# A nanobody against a Mesorhizobium peptidoglycan-binding domain protein

The starting design was a nanobody lying across a largely helical face of its target, a peptidoglycan-binding domain-containing protein from an unclassified Mesorhizobium. All structures and binding effects described here were computed, not measured.

Target sequence: LDTDQANASSGSAVRTSVGVSDEMKQTQGSEMTENAIGLDRQGRIDLQLRIEALGNELGRIDGTIGPQTRQAIGVWQAKNGLPQTSYLTREQLAFLVIQTDPMMEA

Starting nanobody: QVQLVESGGGLVQAGGSLRLSCAASGSFSRIFLMGWYRQAPGKQRDFLAVIDDDGGTIYADSVKGRFTISRDNAKNTAYLQMNSLKVEDTAVYYCAAYLSSRPSPDYWGQGTQVTVSS

Modelled complex:
């Protein structure tokens, strides 16, 4: 990625391209997989902030994953060719973090 | 709470190899992700690789097949094995950690210089 590849003047995408793996495309998130990640309240607030940085309207960002956040996770999954379950897997969270780190810093 | 210290950088000829290490110390909370980024002069920071605490990995396309990330959870240490190095790989390499309980802001190391000469 880096600025030279995309020629982006503002932070938006990861400079080096990162593809969704075949395993990620086939692994369905569920309440069980998401709970196993072990996010506490602060981790859930960070998740919501990252989802909002992608252009979603969440209403409240307080660590309670409500319907608007669930819908936004599902939209994110669909845009990335992932199973649209509205619940994250470990790999999906890692991918989301990588995607949104430039947006959180900039 | 968490301090990251990179080591293993240096000068290497193109085609050569280096192994970077990143040791985490401080708070003993769980580190969900450890990863590597690099920044060349005048460029934005690039993502390279990340590994979760269960061994799952994600690589940037530009380094797949050449770089391998690994992790020793008992030592809270991540490693980046870099093979087939190119002049374009010259950069400051940064370690990063993402904690499940404190994922923002990410913790970053001071960086280690890697210089690949032709």
């Amino acid at each position: 990625l880096d600025t030279d590849q995309a020629n982006a003047s503002s932070g938006s995408a990861v400079r080096t391209s990162v593809g969704v793996s075949d395993e990620m495309k086939q692994t369905q998130g569920s309440e069980m997989t998401e709970n196993a990640i072990g996010l506490d309240r602060q981790g859930r607030i960070d998740l919501q902030l990252r989802i909002e940085a992608l252009g979603n309207e969440l209403g409240r960002i307080d660590g309670t994953i409500g319907p608007q956040t669930r819908q936004a996770i599902g939209v994110w999954q669909a845009k990335n060719g992932l199973p649209q379950t509205s619940y994250l897997t470990r790999e999906q969270l890692a991918f989301l973090v990588i995607q949104t780190d430039p947006m959180m810093e900039a | 709470q968490v301090q990251l210290v990179e080591s293993g950088g240096g000068l290497v000829q193109a085609g050569g190899s280096l192994r970077l290490s990143c040791a985490a110390s401080g708070s003993f909370s769980r580190i969900f992700l450890m990863g590597w980024y690099r920044q060349a002069p005048g460029k934005q920071r690039d993502f390279l690789a990340v590994i979760d605490d269960d061994g799952g990995t994600i690589y940037a396309d530009s380094v797949k097949g050449r770089f391998t990330i690994s992790r020793d959870n008992a030592k809270n240490t991540a490693y980046l094995q870099m093979n087939s190095l190119k002049v374009e790989d010259t950069a400051v390499y940064y370690c990063a950690a993402y904690l499940s309980s404190r994922p923002s802001p990410d913790y970053w190391g001071q960086g280690t210089q890697v210089t690949v000469s032709s």

Residues are numbered sequentially along each chain, not by an antibody scheme. The nanobody's F32, L33, V50, I58 and Y98 covered a hydrophobic helical strip formed by target L93, A94, F95, V97 and I98. Its D53 made a salt bridge with target R90, while framework residues met the loop around target V18. Each candidate was compared with the template, the best design so far.

## The CDR loops around target R90

The first candidate, L to R at position 33 with S to L at position 104, was predicted to be strongly deleterious. It had no reliable pose. L33 had rested on target A94, where a charge may fit badly, and S104 had only grazed target D46.

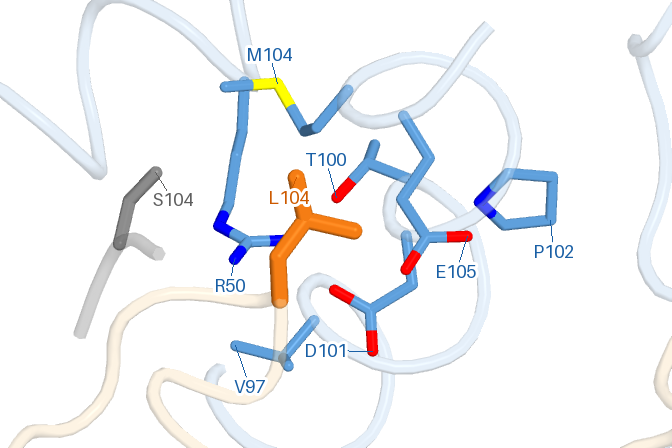
S104L near target R50 and D101, overlaid on the earlier pose, with old side chain gray, new orange and target residues blue. These views use one predicted model apiece and draw its polar contacts as dashes; only those that persist from model to model count as bonds in the text.

D to S at position 54 with Y to Q at position 59 gave a far poorer predicted binder, again without a dependable pose. The original residues had merely brushed target R90 and V18, so the contacts left this unexplained.

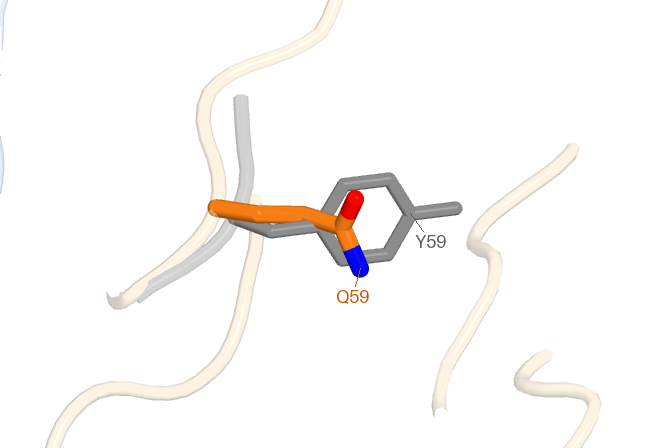
Y59Q, with no target residue close enough to draw.

R to S at position 30 plus I to V at position 58 was predicted to be very harmful. R30 had hydrogen-bonded to the backbone of target I37, and I58 had packed against target V18, A94 and F95. With no credible pose, either shortening could have been responsible.

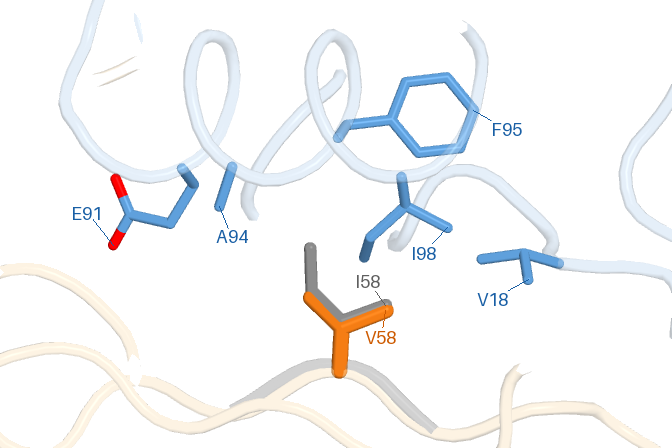
I58V, overlaid on the earlier pose, near target V18, A94 and F95.

D to T at position 52 was predicted to be strongly beneficial and became the template. Both residues packed against target R90, so the contacts did not show why. Perhaps neutral threonine was easier to bury than a carboxylate beside the hydrophobic strip.

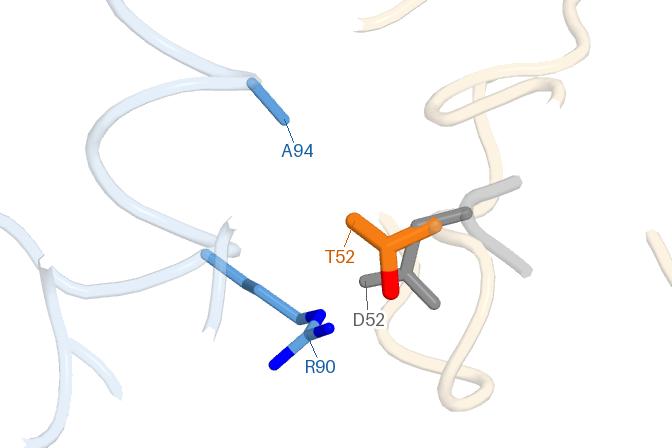
D52T with target R90 and A94.

## CDR3 and the hydrophobic strip

Y to A at position 98 with P to N at position 105 made a much poorer predicted binder. Alanine lost the ring's contact with target V97, as did the nanobody's L33 when the pose shifted. Position 105 was marginal before and after, suggesting the missing ring mattered more.

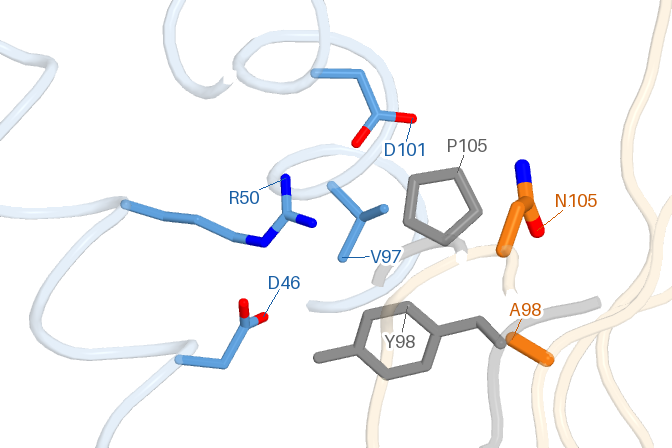
Y98A and P105N with target D46, R50, V97 and D101.

I to V at position 58 with P to L at position 103 was predicted to be highly beneficial, and both were carried forward. V58 kept the packing on target A94 and F95. Proline had touched only target D46, whereas leucine, in a shifted pose, nestled among target L39, G43, D46, L47 and L93, its backbone hydrogen-bonding to target R50. Filling that largely nonpolar pocket plausibly helped. The nanobody's T57 and D61 also gained hydrogen bonds to target E91 and G19, respectively.

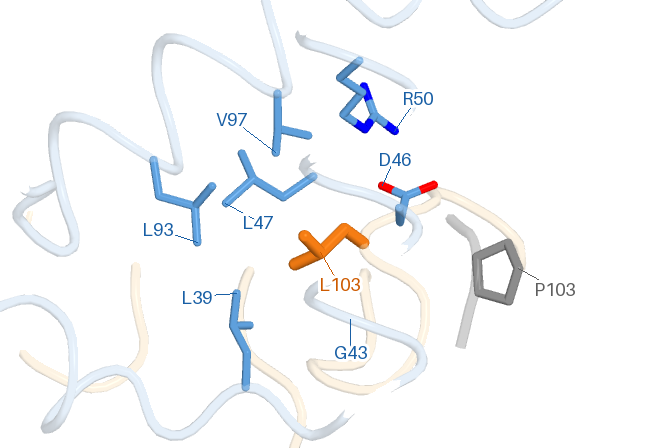
P103L among target L39, G43, D46, L47 and L93, with the old binder overlaid on the new pose.

G to N at position 56 with L to K at position 103 was predicted to be severely deleterious. Asparagine made closer contact with target E91, but the pose moved and lysine left the pocket for target M104, keeping the backbone bond to target R50. The vacated pocket seemed the likelier cost.

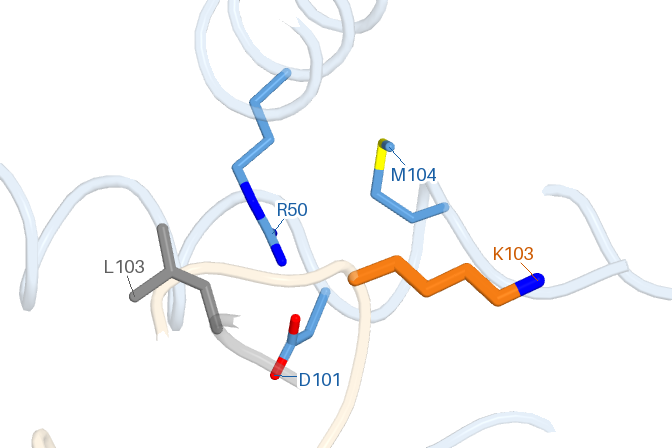
L103K near target R50, D101 and M104, with the old binder overlaid on the new pose.

V to K at position 58 alone was predicted to be very harmful. Lysine abandoned target A94 and F95 for G19 and M24, and neighboring contacts loosened, probably because a long, charged chain could not settle on that nonpolar patch.

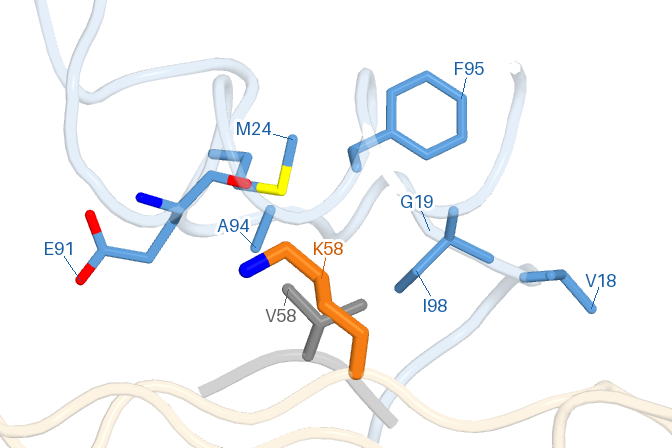
V58K with target G19, M24, A94 and F95.

D to P at position 53 with Y to G at position 98 yielded a far poorer predicted binder. Proline gave up the salt bridge to target R90. Glycine lost the tyrosine's packing on target V97 and D101 and its hydrogen bond to the latter. Either loss could have mattered.

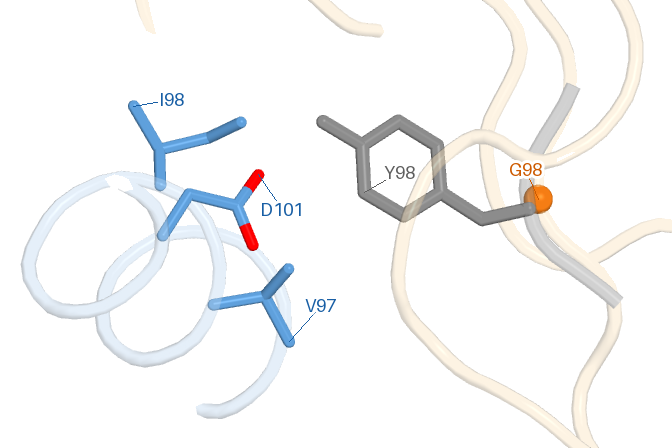
Y98G with target V97, I98 and D101.

R to Y at position 102 was predicted to be neutral and was not kept. Arginine had scarcely reached target D46 and tyrosine found no stable partner, as expected of a peripheral position.

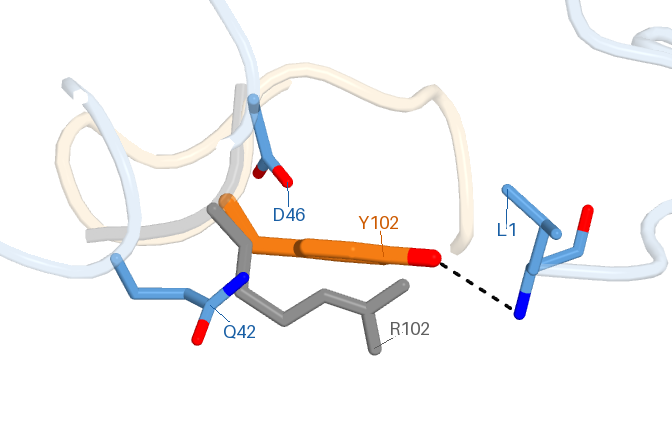
R102Y with target L1, Q42 and D46.

## Around target A94 and the CDR3 rim

L to M at position 33 with R to N at position 102 was predicted to be deleterious. Methionine reached beyond target A94 to V97 and I98, while position 102 stayed marginal. The nanobody's Y98 lost its packing on target D101, so the longer chain may have crowded it.

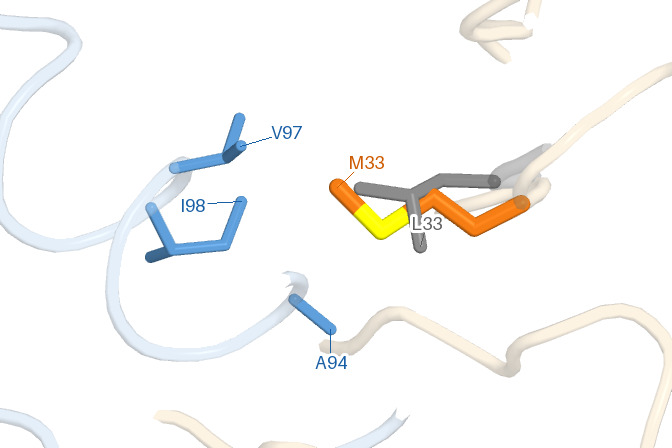
L33M with target A94, V97 and I98.

V to I at position 58 was predicted to be harmless, and valine stayed. Isoleucine added target V18 and M24 to the A94 and F95 contacts, while the nanobody's T57 lost its bond to target E91. This equivalence suggested that L103 had driven the earlier paired gain and, less directly, that losing R30 had driven the earlier paired loss.

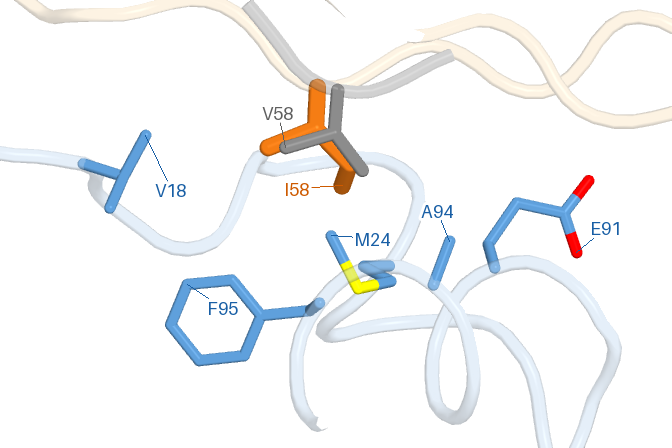
V58I with target V18, M24, A94 and F95.

L to E at position 33 was predicted to be strongly deleterious. The nanobody adopted a different pose, trading the packing on target A94 for a salt bridge with target R90. The ion pair apparently could not replace the nonpolar fit.

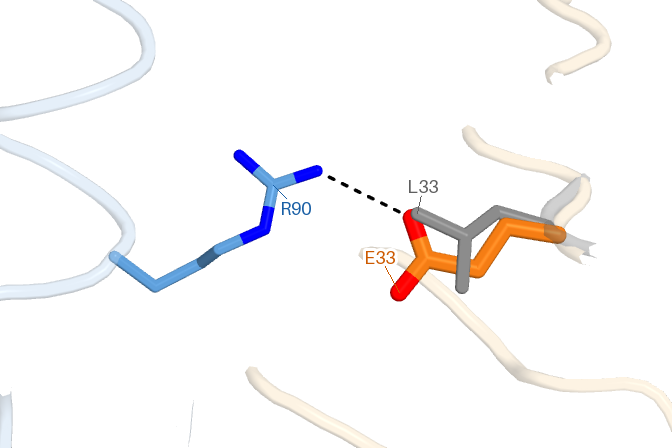
L33E with target R90, the old binder overlaid on the new pose.

D to Q at position 54 with Y to N at position 98 produced a much poorer predicted binder. Glutamine still packed on target R90, but asparagine held neither target V97 nor D101. That again implicated the tyrosine, though it was never replaced alone.

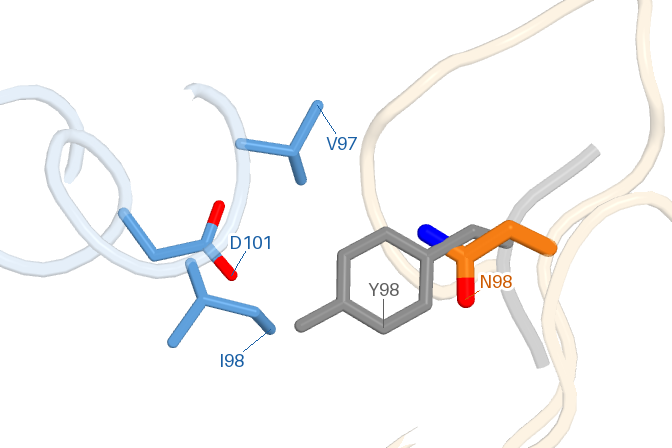
Y98N with target V97, I98 and D101.

S to Y at position 101 was predicted to be harmful. The backbone hydrogen bond to target G43 survived and the ring gained target D40. However, the nanobody's R30 lost its bond to target G38 and Y98 its packing on target D101, hinting that the bulk disturbed the seating.

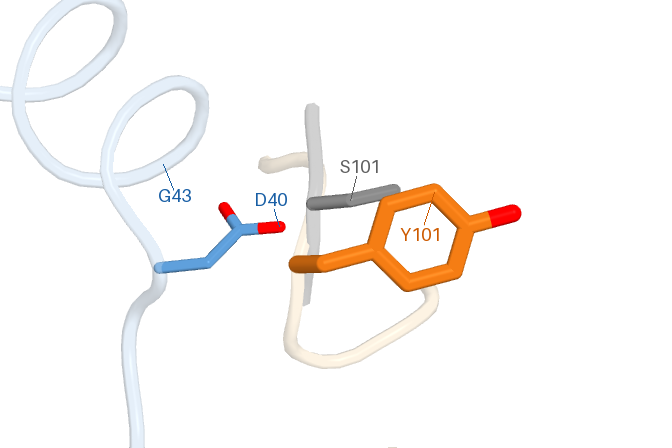
S101Y with target D40 and G43.

L to Y at position 33 with S to A at position 104 was predicted to be very harmful. Tyrosine spread from target A94 to L93 and V97 and hydrogen-bonded to the A94 backbone, while position 104 still only skimmed target R50. The nanobody's R30 and Y98 both lost contacts, so the ring may have been too large.

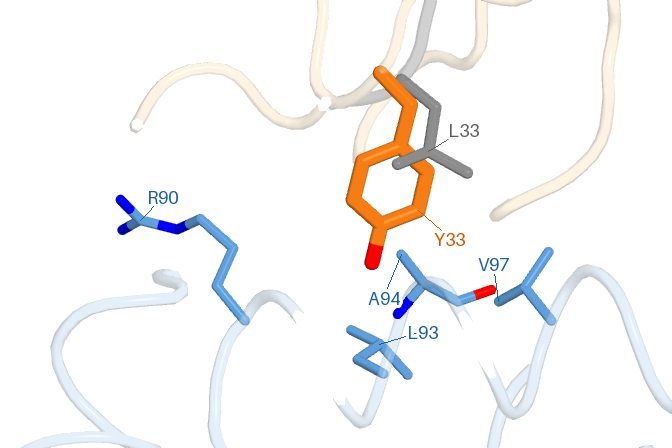
L33Y with target R90, L93, A94 and V97.

L to P at position 33 gave a far poorer predicted binder. Contact with target A94 vanished, the pose shifted, and the nanobody's V50 and Y98 came off target I98 and V97. Proline probably left a gap and may have strained the backbone.

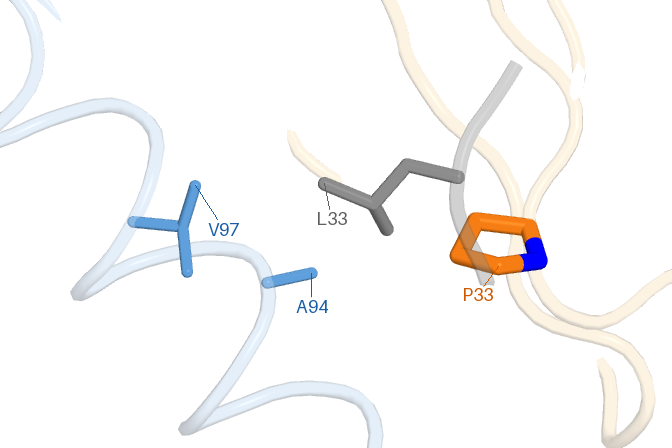
L33P with target A94 and V97.

F to D at position 32 with S to T at position 101 was predicted to be severely deleterious. Aspartate exchanged aromatic packing on target R90 and L93 for a salt bridge to that arginine. Threonine touched target D40 but lost the backbone bond to target G43. Their effects could not be separated.

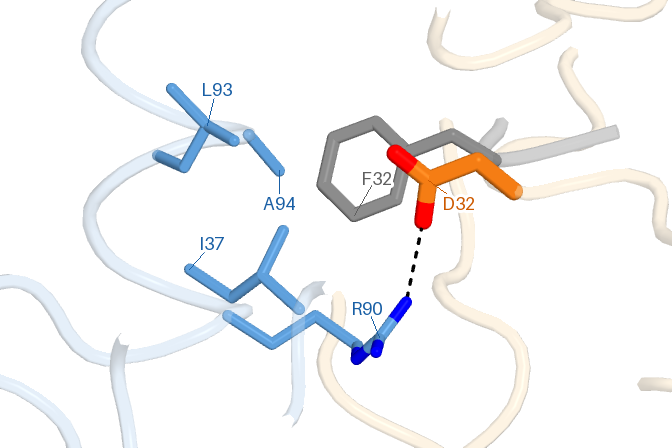
F32D with target I37, R90, L93 and A94.

V to N at position 58 was predicted to be harmful. Asparagine touched target V18 instead of A94 and F95, and the nanobody's D61 lost its hold on target V18 and G19. A polar amide seemed ill suited to this patch.

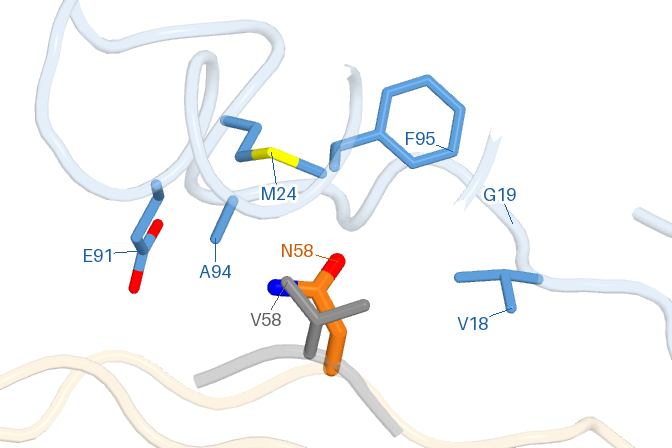
V58N with target V18, G19, A94 and F95.

## The complete interface

The best design carried T52, V58 and L103. It was a far better predicted binder than the start, with a confidently modelled interface.

Final nanobody: QVQLVESGGGLVQAGGSLRLSCAASGSFSRIFLMGWYRQAPGKQRDFLAVITDDGGTVYADSVKGRFTISRDNAKNTAYLQMNSLKVEDTAVYYCAAYLSSRLSPDYWGQGTQVTVSS

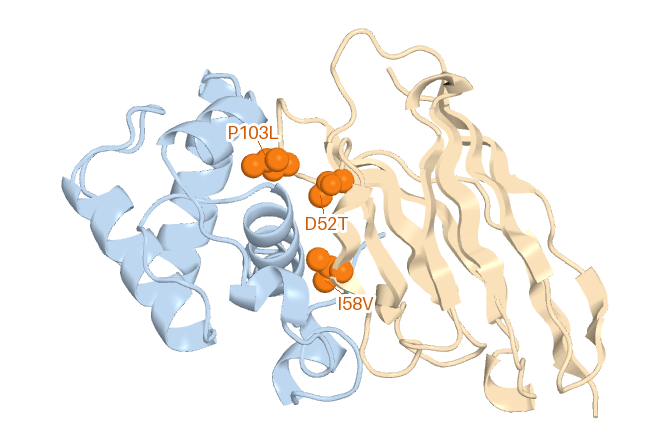
The final complex, target pale blue and nanobody pale orange, with mutated side chains as orange spheres.

The predictions favored a snug nonpolar cover for the target's hydrophobic strip: leucine at nanobody position 33 over target A94, valine or isoleucine at 58 against target A94 and F95, and F47 and V50 on target I98. Paired mutations also supported leucine at 103 in the pocket lined by target L39, L47 and L93, tyrosine at 98 on target V97 and D101, and phenylalanine at 32.

At the rim, they favored threonine over aspartate at nanobody position 52, a small serine at 101 and, more tentatively, R30 for the target backbone and D53 for target R90. They argued against charge, proline or extra bulk at 33, polar side chains at 58, and giving up hydrophobic packing for a salt bridge. Added contacts often brought no predicted gain when existing ones were disturbed.